# Side-chain replacements in a nanobody designed against an Algoriphagus NlpE domain protein

The target was an NlpE N-terminal domain-containing protein from Algoriphagus.

Target sequence: MFWKRTKIKLLFYAMLFTLIACSQIRNEDEELVEYIAKITASKSPEGNFIILADNGCSGCRKIVQQYSLSHPQEEFETTLIIRDIKTLDMVKDDFWDFSGKLFIDSLRVYEKTDLNLPPAISFSIQNGKIKPLPLDLDI

Starting nanobody, numbered sequentially along the chain: QVQLQESGGGLVQAGGSLRLSCVASGRTGSIISAVWFRQAPGKERKFVAAIQGEATDYAESVKGRFTISRDNAKNTVHLQMNSLKPEDTAVYYCHSSFEGEYRYYWGKGTQVTVSS

Co-folded model of the target and the binder:
């Protein structure tokens, strides 16, 4: 199941109105940026990101592929990260010619984080902060 | 264009050792990341070991027995396999990327057979 923009925003905003969730939300965003920095070997990651779980969503990889084929300028500016590696069939079969940057979490760093991402997620990083990326990856 | 070739497989008795090599050919930068997978007959491919830079990781089933390393001068990644067991029998595949490239390449595989 892809990122449900309305439901996830509402859940995210509900957490912002609790006294306890504020520092937890900031820590989760900071941990996501740190994860990206580690995977890409970049101290200050910037730009557009898509993170896919390997074999974690049966339709997600095809939707990202179709979006990339339809929006080649955005693909060029986008970094694709494959996490929870199993077979890497999606890299071999669907993303072999991805024109943006492609990284594989080969050391399985995601498993060592406290992150709980959906099988497909998109966002941008601007000045070290997570911002929404308006991709409709909801299936 | 860029080719990865695995070698060093073969038939070995349980408890023995093998050293697999994955050699890149063609015009490439240095290997920066490599993952070994294995596939037993009728089974899905499974992660074995990975190296990125100097960092390594291993599947639980091979920790302490297998060691991944790379030799940038020869553009080669190695998998040292010790204390081999019959359940290590599989085709072993190398999956590698190179500095300055954001693409990944597969080798054709090398057969490892461990007899009891």
């Amino acid at each position: 199941m892809f990122w449900k923009r309305t439901k996830i925003k509402l859940l995210f905003y509900a957490m912002l109105f609790t006294l306890i969730a504020c520092s937890q939300i900031r820590n989760e965003d900071e941990e996501l940026v740190e994860y990206i920095a580690k995977i890409t070997a970049s101290k200050s990651p910037e730009g557009n990101f898509i993170i896919l779980a390997d074999n974690g969503c049966s339709g997600c990889r095809k939707i990202v592929q179709q979006y990339s084929l339809s929006h080649p300028q955005e693909e060029f500016e986008t970094t694709l990260i494959i996490r929870d590696i199993k077979t890497l069939d999606m890299v071999k079969d669907d993303f072999w010619d991805f024109s943006g940057k492609l990284f594989i979490d080969s050391l399985r760093v995601y498993e060592k984080t406290d992150l709980n991402l959906p099988p497909a997620i998109s966002f941008s990083i601007q000045n070290g902060k997570i911002k929404p990326l308006p991709l409709d990856l909801d299936i | 264009q860029v080719q990865l070739q695995e070698s060093g497989g073969g038939l070995v008795q349980a408890g023995g050792s093998l050293r697999l090599s994955c050699v890149a050919s063609g015009r490439t930068g240095s290997i920066i990341s490599a993952v070994w997978f294995r596939q037993a007959p009728g089974k899905e491919r499974k992660f074995v070991a990975a190296i990125q830079g100097e960092a390594t990781d291993y599947a639980e089933s091979v920790k302490g027995r297998f060691t991944i390393s790379r030799d940038n001068a020869k553009n080669t990644v190695h998998l040292q396999m010790n204390s081999l067991k019959p359940e290590d029998t599989a085709v072993y595949y190398c999956h590698s990327s190179f500095e300055g490239e954001y693409r990944y390449y597969w080798g054709k595989g090398t057969q490892v057979t461990v007899s009891s």

All structures and binding outcomes described here were computed predictions, and none was measured in the laboratory.

## Trial 1: Tyr104 to Ile

Replacing Tyr104 with Ile in the nanobody's CDR3 weakened the modelled interaction. The tyrosine had rested against Leu102 and Ile104 in a target strand and hydrogen-bonded to the backbone of the latter. The variant could not be placed reliably on the target. Isoleucine is shorter and has no polar group, so it probably could not reproduce that mix of hydrophobic contact and hydrogen bonding. The starting design remained the current lead.

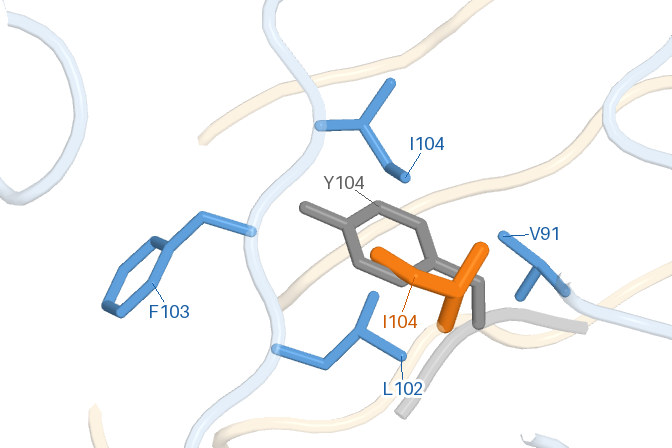
Tyr104 to Ile beside target Val91, Leu102, Phe103 and Ile104, with the old side chain in gray, the new one in orange and the target's residues in blue. The close-ups each come from a single predicted structure, whose polar contacts are dashed; the discussion ignores those that don't recur across predictions.

## Trial 2: Ile51 to Leu, Gln52 to Met and Tyr102 to Leu

Two replacements in CDR2, Ile51 to Leu and Gln52 to Met, together with Tyr102 to Leu in CDR3, made the modelled interaction much weaker. Ile51 had only grazed target Leu107, Gln52 had pressed against it, and Tyr102 had lain on target Lys101 and Phe103. No dependable bound structure emerged. Losing the amide or the aromatic ring could have mattered, but the effects could not be separated, and all three replacements were discarded.

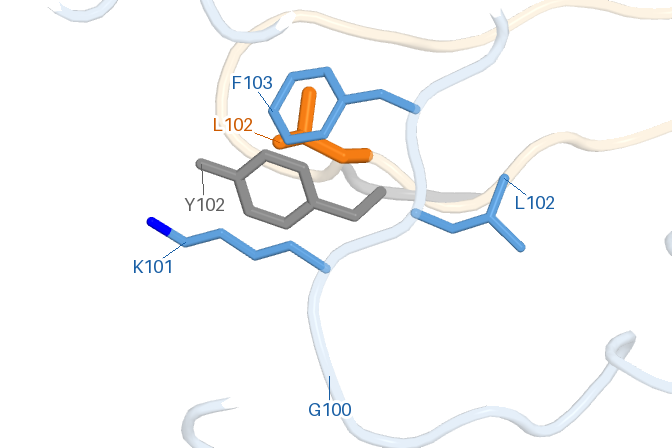
Tyr102 to Leu, shown with target Gly100, Lys101, Leu102 and Phe103.

## Trial 3: Glu101 to Arg, Tyr102 to Arg and Tyr104 to Phe

The modelled interaction weakened when CDR3 received Glu101 to Arg, Tyr102 to Arg and Tyr104 to Phe. Glu101 had made no consistent contact, whereas both tyrosines had met the target strand. The variant's position was uncertain. Added positive charge near target Lys101 may have been unfavorable, as may the loss of the Tyr104 hydroxyl. The current lead was unchanged.

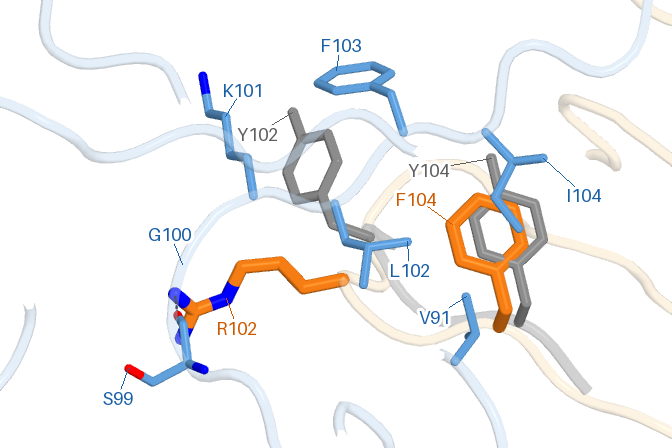
Tyr102 to Arg and Tyr104 to Phe, shown with target Val91 and Ser99 through Ile104.

## Trial 4: Ser33 to Thr

Changing Ser33 to Thr in CDR1 strengthened the modelled interaction. Serine had hydrogen-bonded to Ser106 in a target loop, while threonine made only slight contact with it. Threonine keeps the hydroxyl and adds a methyl group, but the contacts did not explain the gain. This variant became the current lead.

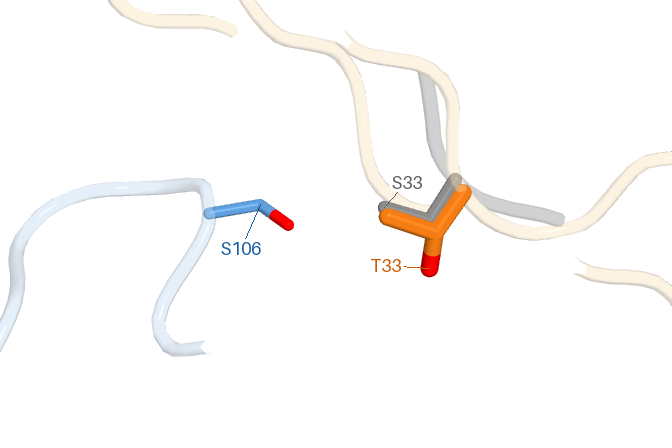
Ser33 to Thr, shown with target Ser106.

## Trial 5: Tyr102 to Asn

With Tyr102 to Asn in CDR3, the modelled interaction grew stronger. The tyrosine had leaned on target Lys101 and Phe103. Asparagine kept the Lys101 contact, gave up Phe103 and formed hydrogen bonds to the backbone of target Gly100 and Leu102. Elsewhere, the nanobody's Ala50 lost contact with target Ser106.

A small amide is well suited to pairing with exposed backbone groups, and the new bonds plausibly outweighed the lost packing. Asn102 joined Thr33 in the current lead.

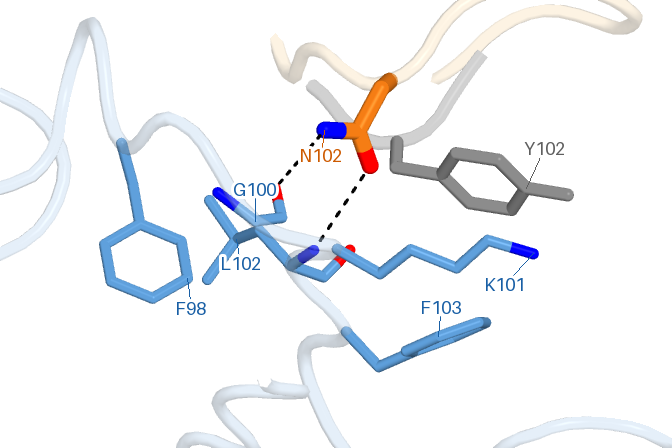
Tyr102 to Asn, shown with target Phe98, Gly100, Lys101, Leu102 and Phe103.

## Trial 6: Thr33 to Val

Thr33 to Val in CDR1 gave a weaker modelled interaction. Both residues merely brushed target Ser106, so the contacts offered no explanation. Valine has nearly the shape of threonine but lacks its hydroxyl, which suggested that some polarity was useful here. Thr33 was retained.

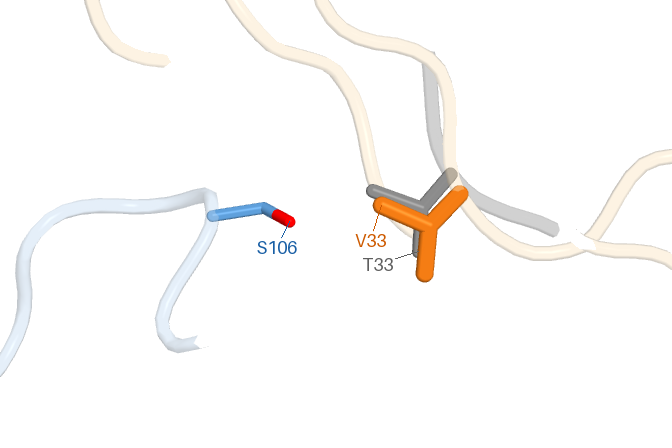
Thr33 to Val, shown with target Ser106.

## Trial 7: Thr33 to His, Ala59 to Arg and Tyr104 to Phe

Combining Thr33 to His in CDR1, Ala59 to Arg in CDR2 and Tyr104 to Phe in CDR3 weakened the modelled interaction sharply. Thr33 and Ala59 had been in light contact with target Ser106 and Arg108, respectively, and Tyr104 had bonded to the backbone of target Ile104.

The prediction did not settle on a bound arrangement. Crowding by histidine, repulsion between arginines and the missing tyrosine hydroxyl were all possible causes. None of the replacements was kept.

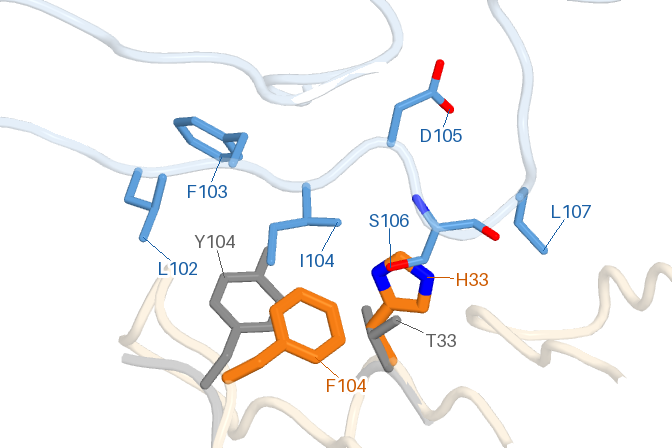
Tyr104 to Phe and Thr33 to His, with the variant laid onto the earlier design's pose beside target Leu102 through Leu107.

## Trial 8: Asp57 to Glu, His95 to Leu and Asn102 to Tyr

The modelled interaction became stronger with Asp57 to Glu in CDR2 plus His95 to Leu and Asn102 to Tyr in CDR3. Asp57 had contacted target Leu107 and formed a salt bridge with Arg108, while the longer glutamate lay against both without that bridge. His95 had rested on target Leu88, and leucine sat lightly against Leu88 and Ile104. The restored Tyr102 gave up asparagine's bond to target Gly100 but met Lys101 and Phe103, and its backbone hydrogen-bonded to that of target Leu102.

Elsewhere in the nanobody, Ala50 regained contact with target Ser106, Gln52 gained a hydrogen bond to the same serine, and Tyr58 lost its backbone hydrogen bond to target Arg108. This suggested a small resettling of the interface, although the trial could not credit any one replacement. All three entered the current lead.

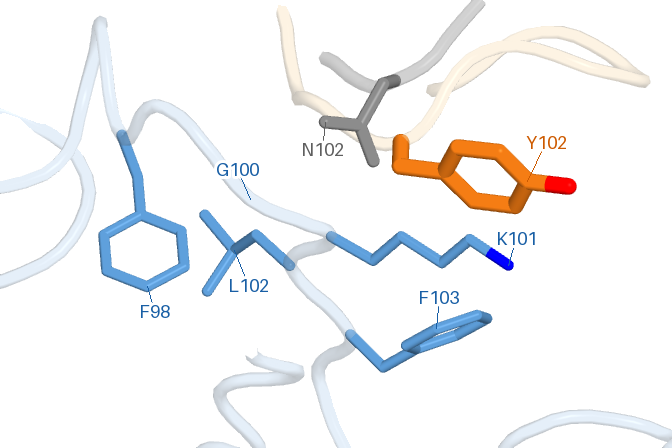
Asn102 to Tyr, shown with target Phe98, Gly100, Lys101, Leu102 and Phe103.

## Trial 9: Ala55 to Phe, Glu57 to Met and Tyr104 to Leu

Ala55 to Phe and Glu57 to Met in CDR2, with Tyr104 to Leu in CDR3, left the modelled interaction far weaker. Ala55 had fitted against target Leu107, Glu57 against Leu107 and Arg108, and Tyr104 along Leu102, Phe103 and Ile104. No trustworthy complex was obtained. The set added bulk, removed a negative charge near Arg108 and gave up the tyrosine's hydrogen bond, any of which might have hurt. The current lead stood.

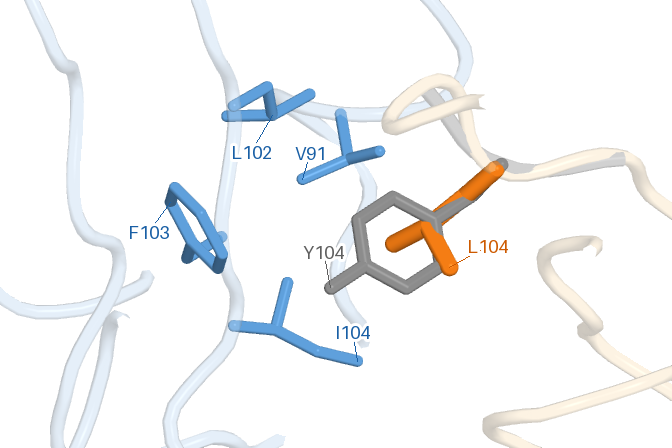
Tyr104 to Leu, with the variant laid onto the earlier design's pose beside target Val91, Leu102, Phe103 and Ile104.

## Trial 10: Ala50 to Ser

After Ala50 to Ser in CDR2, the modelled interaction was essentially unchanged. Serine preserved alanine's contact with target Ser106 and added a hydrogen bond to its backbone. A hydroxyl must shed water to form such a bond, which may have cancelled the benefit. The current lead kept Ala50.

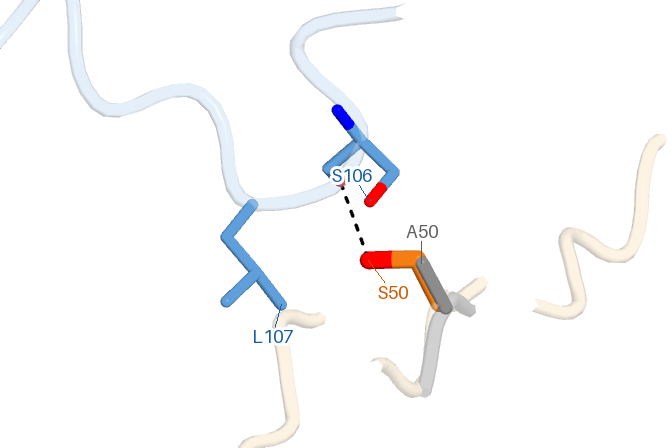
Ala50 to Ser, shown with target Ser106 and Leu107.

## Trial 11: Tyr58 to Asn

Exchanging Tyr58 for Asn in CDR2 made little difference to the modelled interaction. Neither residue held a persistent contact with the target, which probably explained why so different a side chain was tolerated. Tyr58 stayed.

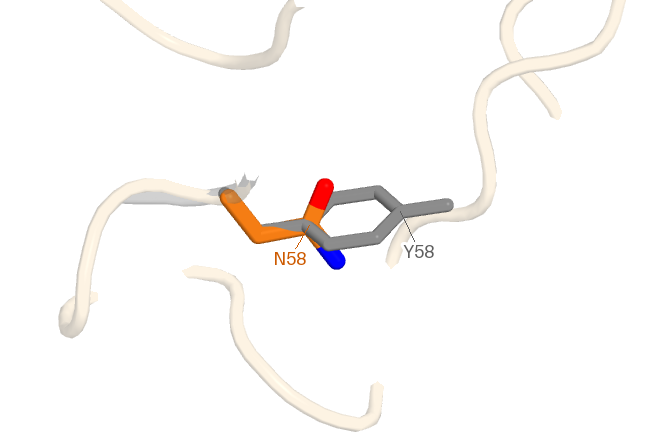
Tyr58 to Asn, with no target residue close enough to be drawn.

## Trial 12: Gln52 to Ile

The modelled interaction became much weaker with Gln52 to Ile in CDR2. Glutamine had hydrogen-bonded to target Ser106 while lying against Leu107, and the variant could not be positioned with confidence. The site seemed to favor a flexible chain with a polar tip, which neither isoleucine nor the earlier methionine fully supplied. Gln52 was retained.

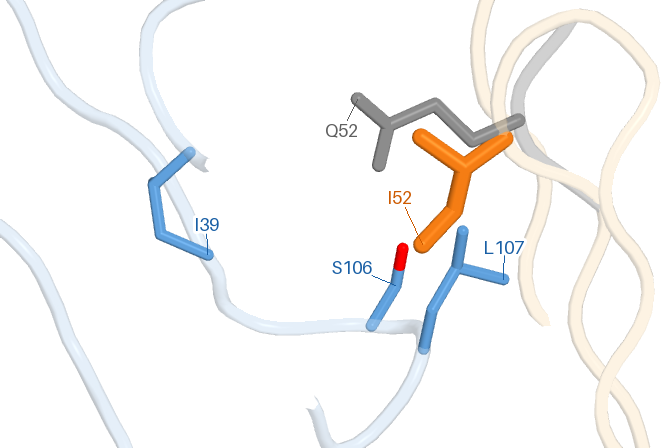
Gln52 to Ile, with the variant laid onto the earlier design's pose beside target Ile39, Ser106 and Leu107.

## Trial 13: Tyr102 to Phe

Tyr102 to Phe in CDR3 left the modelled interaction about as strong as before. Phenylalanine kept the contacts with target Lys101 and Phe103 and the backbone-to-backbone hydrogen bond with Leu102. The hydroxyl therefore appeared dispensable at this position. With no gain, the current lead kept Tyr102.

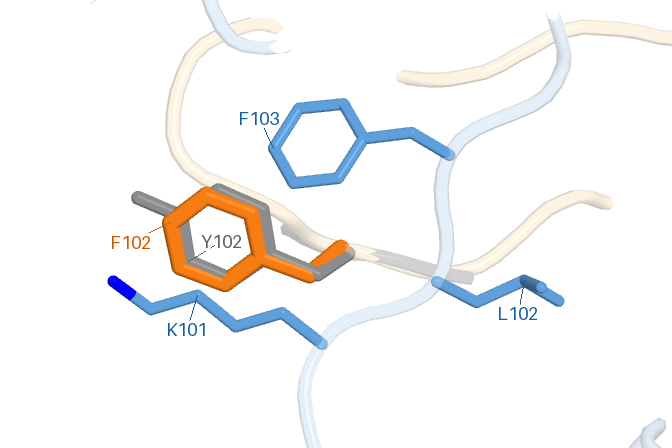
Tyr102 to Phe, shown with target Lys101, Leu102 and Phe103.

## Trial 14: Ala55 to Asn, Leu95 to Tyr and Tyr104 to Thr

Introducing Ala55 to Asn in CDR2 alongside Leu95 to Tyr and Tyr104 to Thr in CDR3 greatly weakened the modelled interaction. Ala55 had contacted target Leu107, Leu95 had skimmed Leu88 and Ile104, and Tyr104 had covered the target strand. The variant's placement was unreliable. Larger polar groups beside hydrophobic residues could have contributed, as could threonine's short reach. The set was dropped.

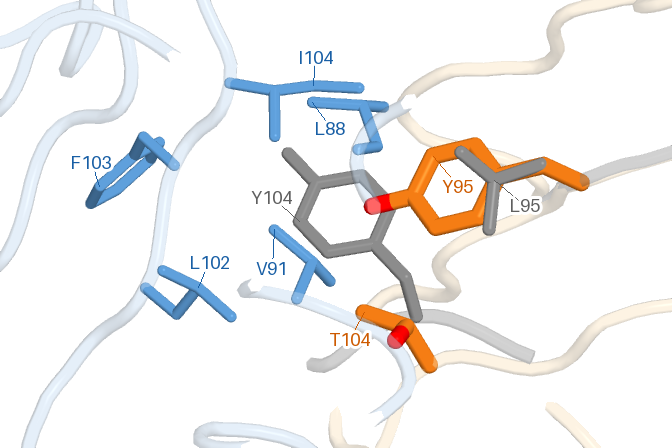
Tyr104 to Thr and Leu95 to Tyr, with the variant laid onto the earlier design's pose beside target Leu88, Val91, Leu102, Phe103 and Ile104.

## Trial 15: Leu95 to His

Reverting Leu95 to His in CDR3 made the modelled interaction far weaker. Leucine had lightly touched target Leu88 and Ile104, whereas histidine pressed on Ile104 alone. The nanobody's Gln52 also lost its hydrogen bond to target Ser106, and its Glu44 came near the similarly charged target Asp89.

A polar ring in this hydrophobic spot may have shifted the whole interface. Because it undid just one replacement from trial 8, this trial showed that Leu95 mattered in that combination despite its modest contacts. Leucine was kept.

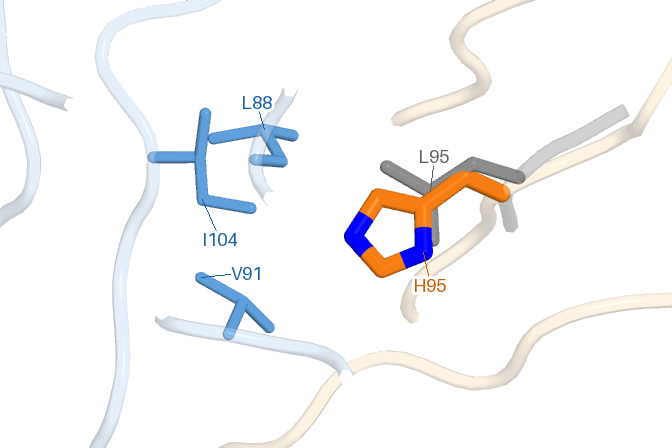
Leu95 to His, shown with target Leu88, Val91 and Ile104.

## The final design

The best design came from trial 8 and differed from the start by Ser33 to Thr, Asp57 to Glu and His95 to Leu. Its modelled interaction was much stronger than the starting nanobody's, and its interface was predicted with confidence.

Final sequence: QVQLQESGGGLVQAGGSLRLSCVASGRTGSIITAVWFRQAPGKERKFVAAIQGEATEYAESVKGRFTISRDNAKNTVHLQMNSLKPEDTAVYYCLSSFEGEYRYYWGKGTQVTVSS

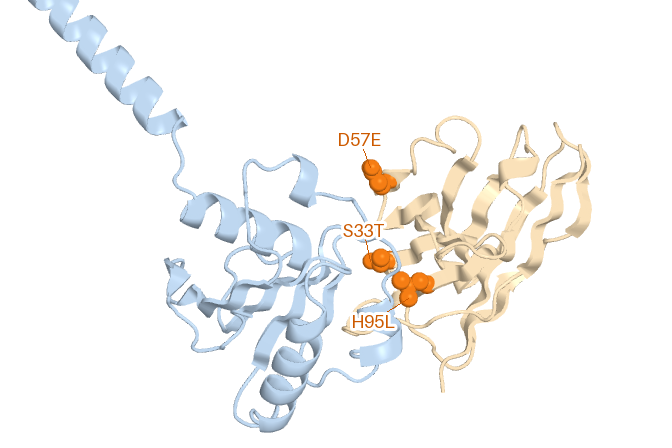
The whole final complex, with the target in pale blue, the nanobody in pale orange and the side chains that differ from the start as orange spheres.

## What the predictions favored for this target

Along the target strand from Lys101 to Ile104, the predictions favored nanobody Tyr104, which combined packing with a hydrogen bond to the target backbone. Every variant lacking it fared worse, though only isoleucine was tried alone. Nanobody position 102 was more flexible: Phe matched Tyr, and Asn surpassed it in an earlier lead. Position 95, near target Leu88 and Ile104, favored nonpolar leucine.

At the target loop from Ser106 to Arg108, the predictions favored Thr33, a small Ala or Ser at position 50, and the amide of Gln52. Ala55 and Glu57 completed this patch, although neither was tested alone.

The nanobody framework, never varied, supplied the rest. Phe37, Glu44, Phe47 and Trp106 together covered target Ile85, Thr87, Leu88, Lys92 and Arg108. Arg45 bonded to the backbone of target Thr87 and formed a salt bridge with Asp89, despite the nearby positive charge of Lys92.

The predictions argued most directly against Ile at nanobody positions 52 and 104, His at 95 and Val at 33. Added bulk at position 55 and arginines near the target's Lys101 or Arg108 were also suspect, but appeared only in combinations.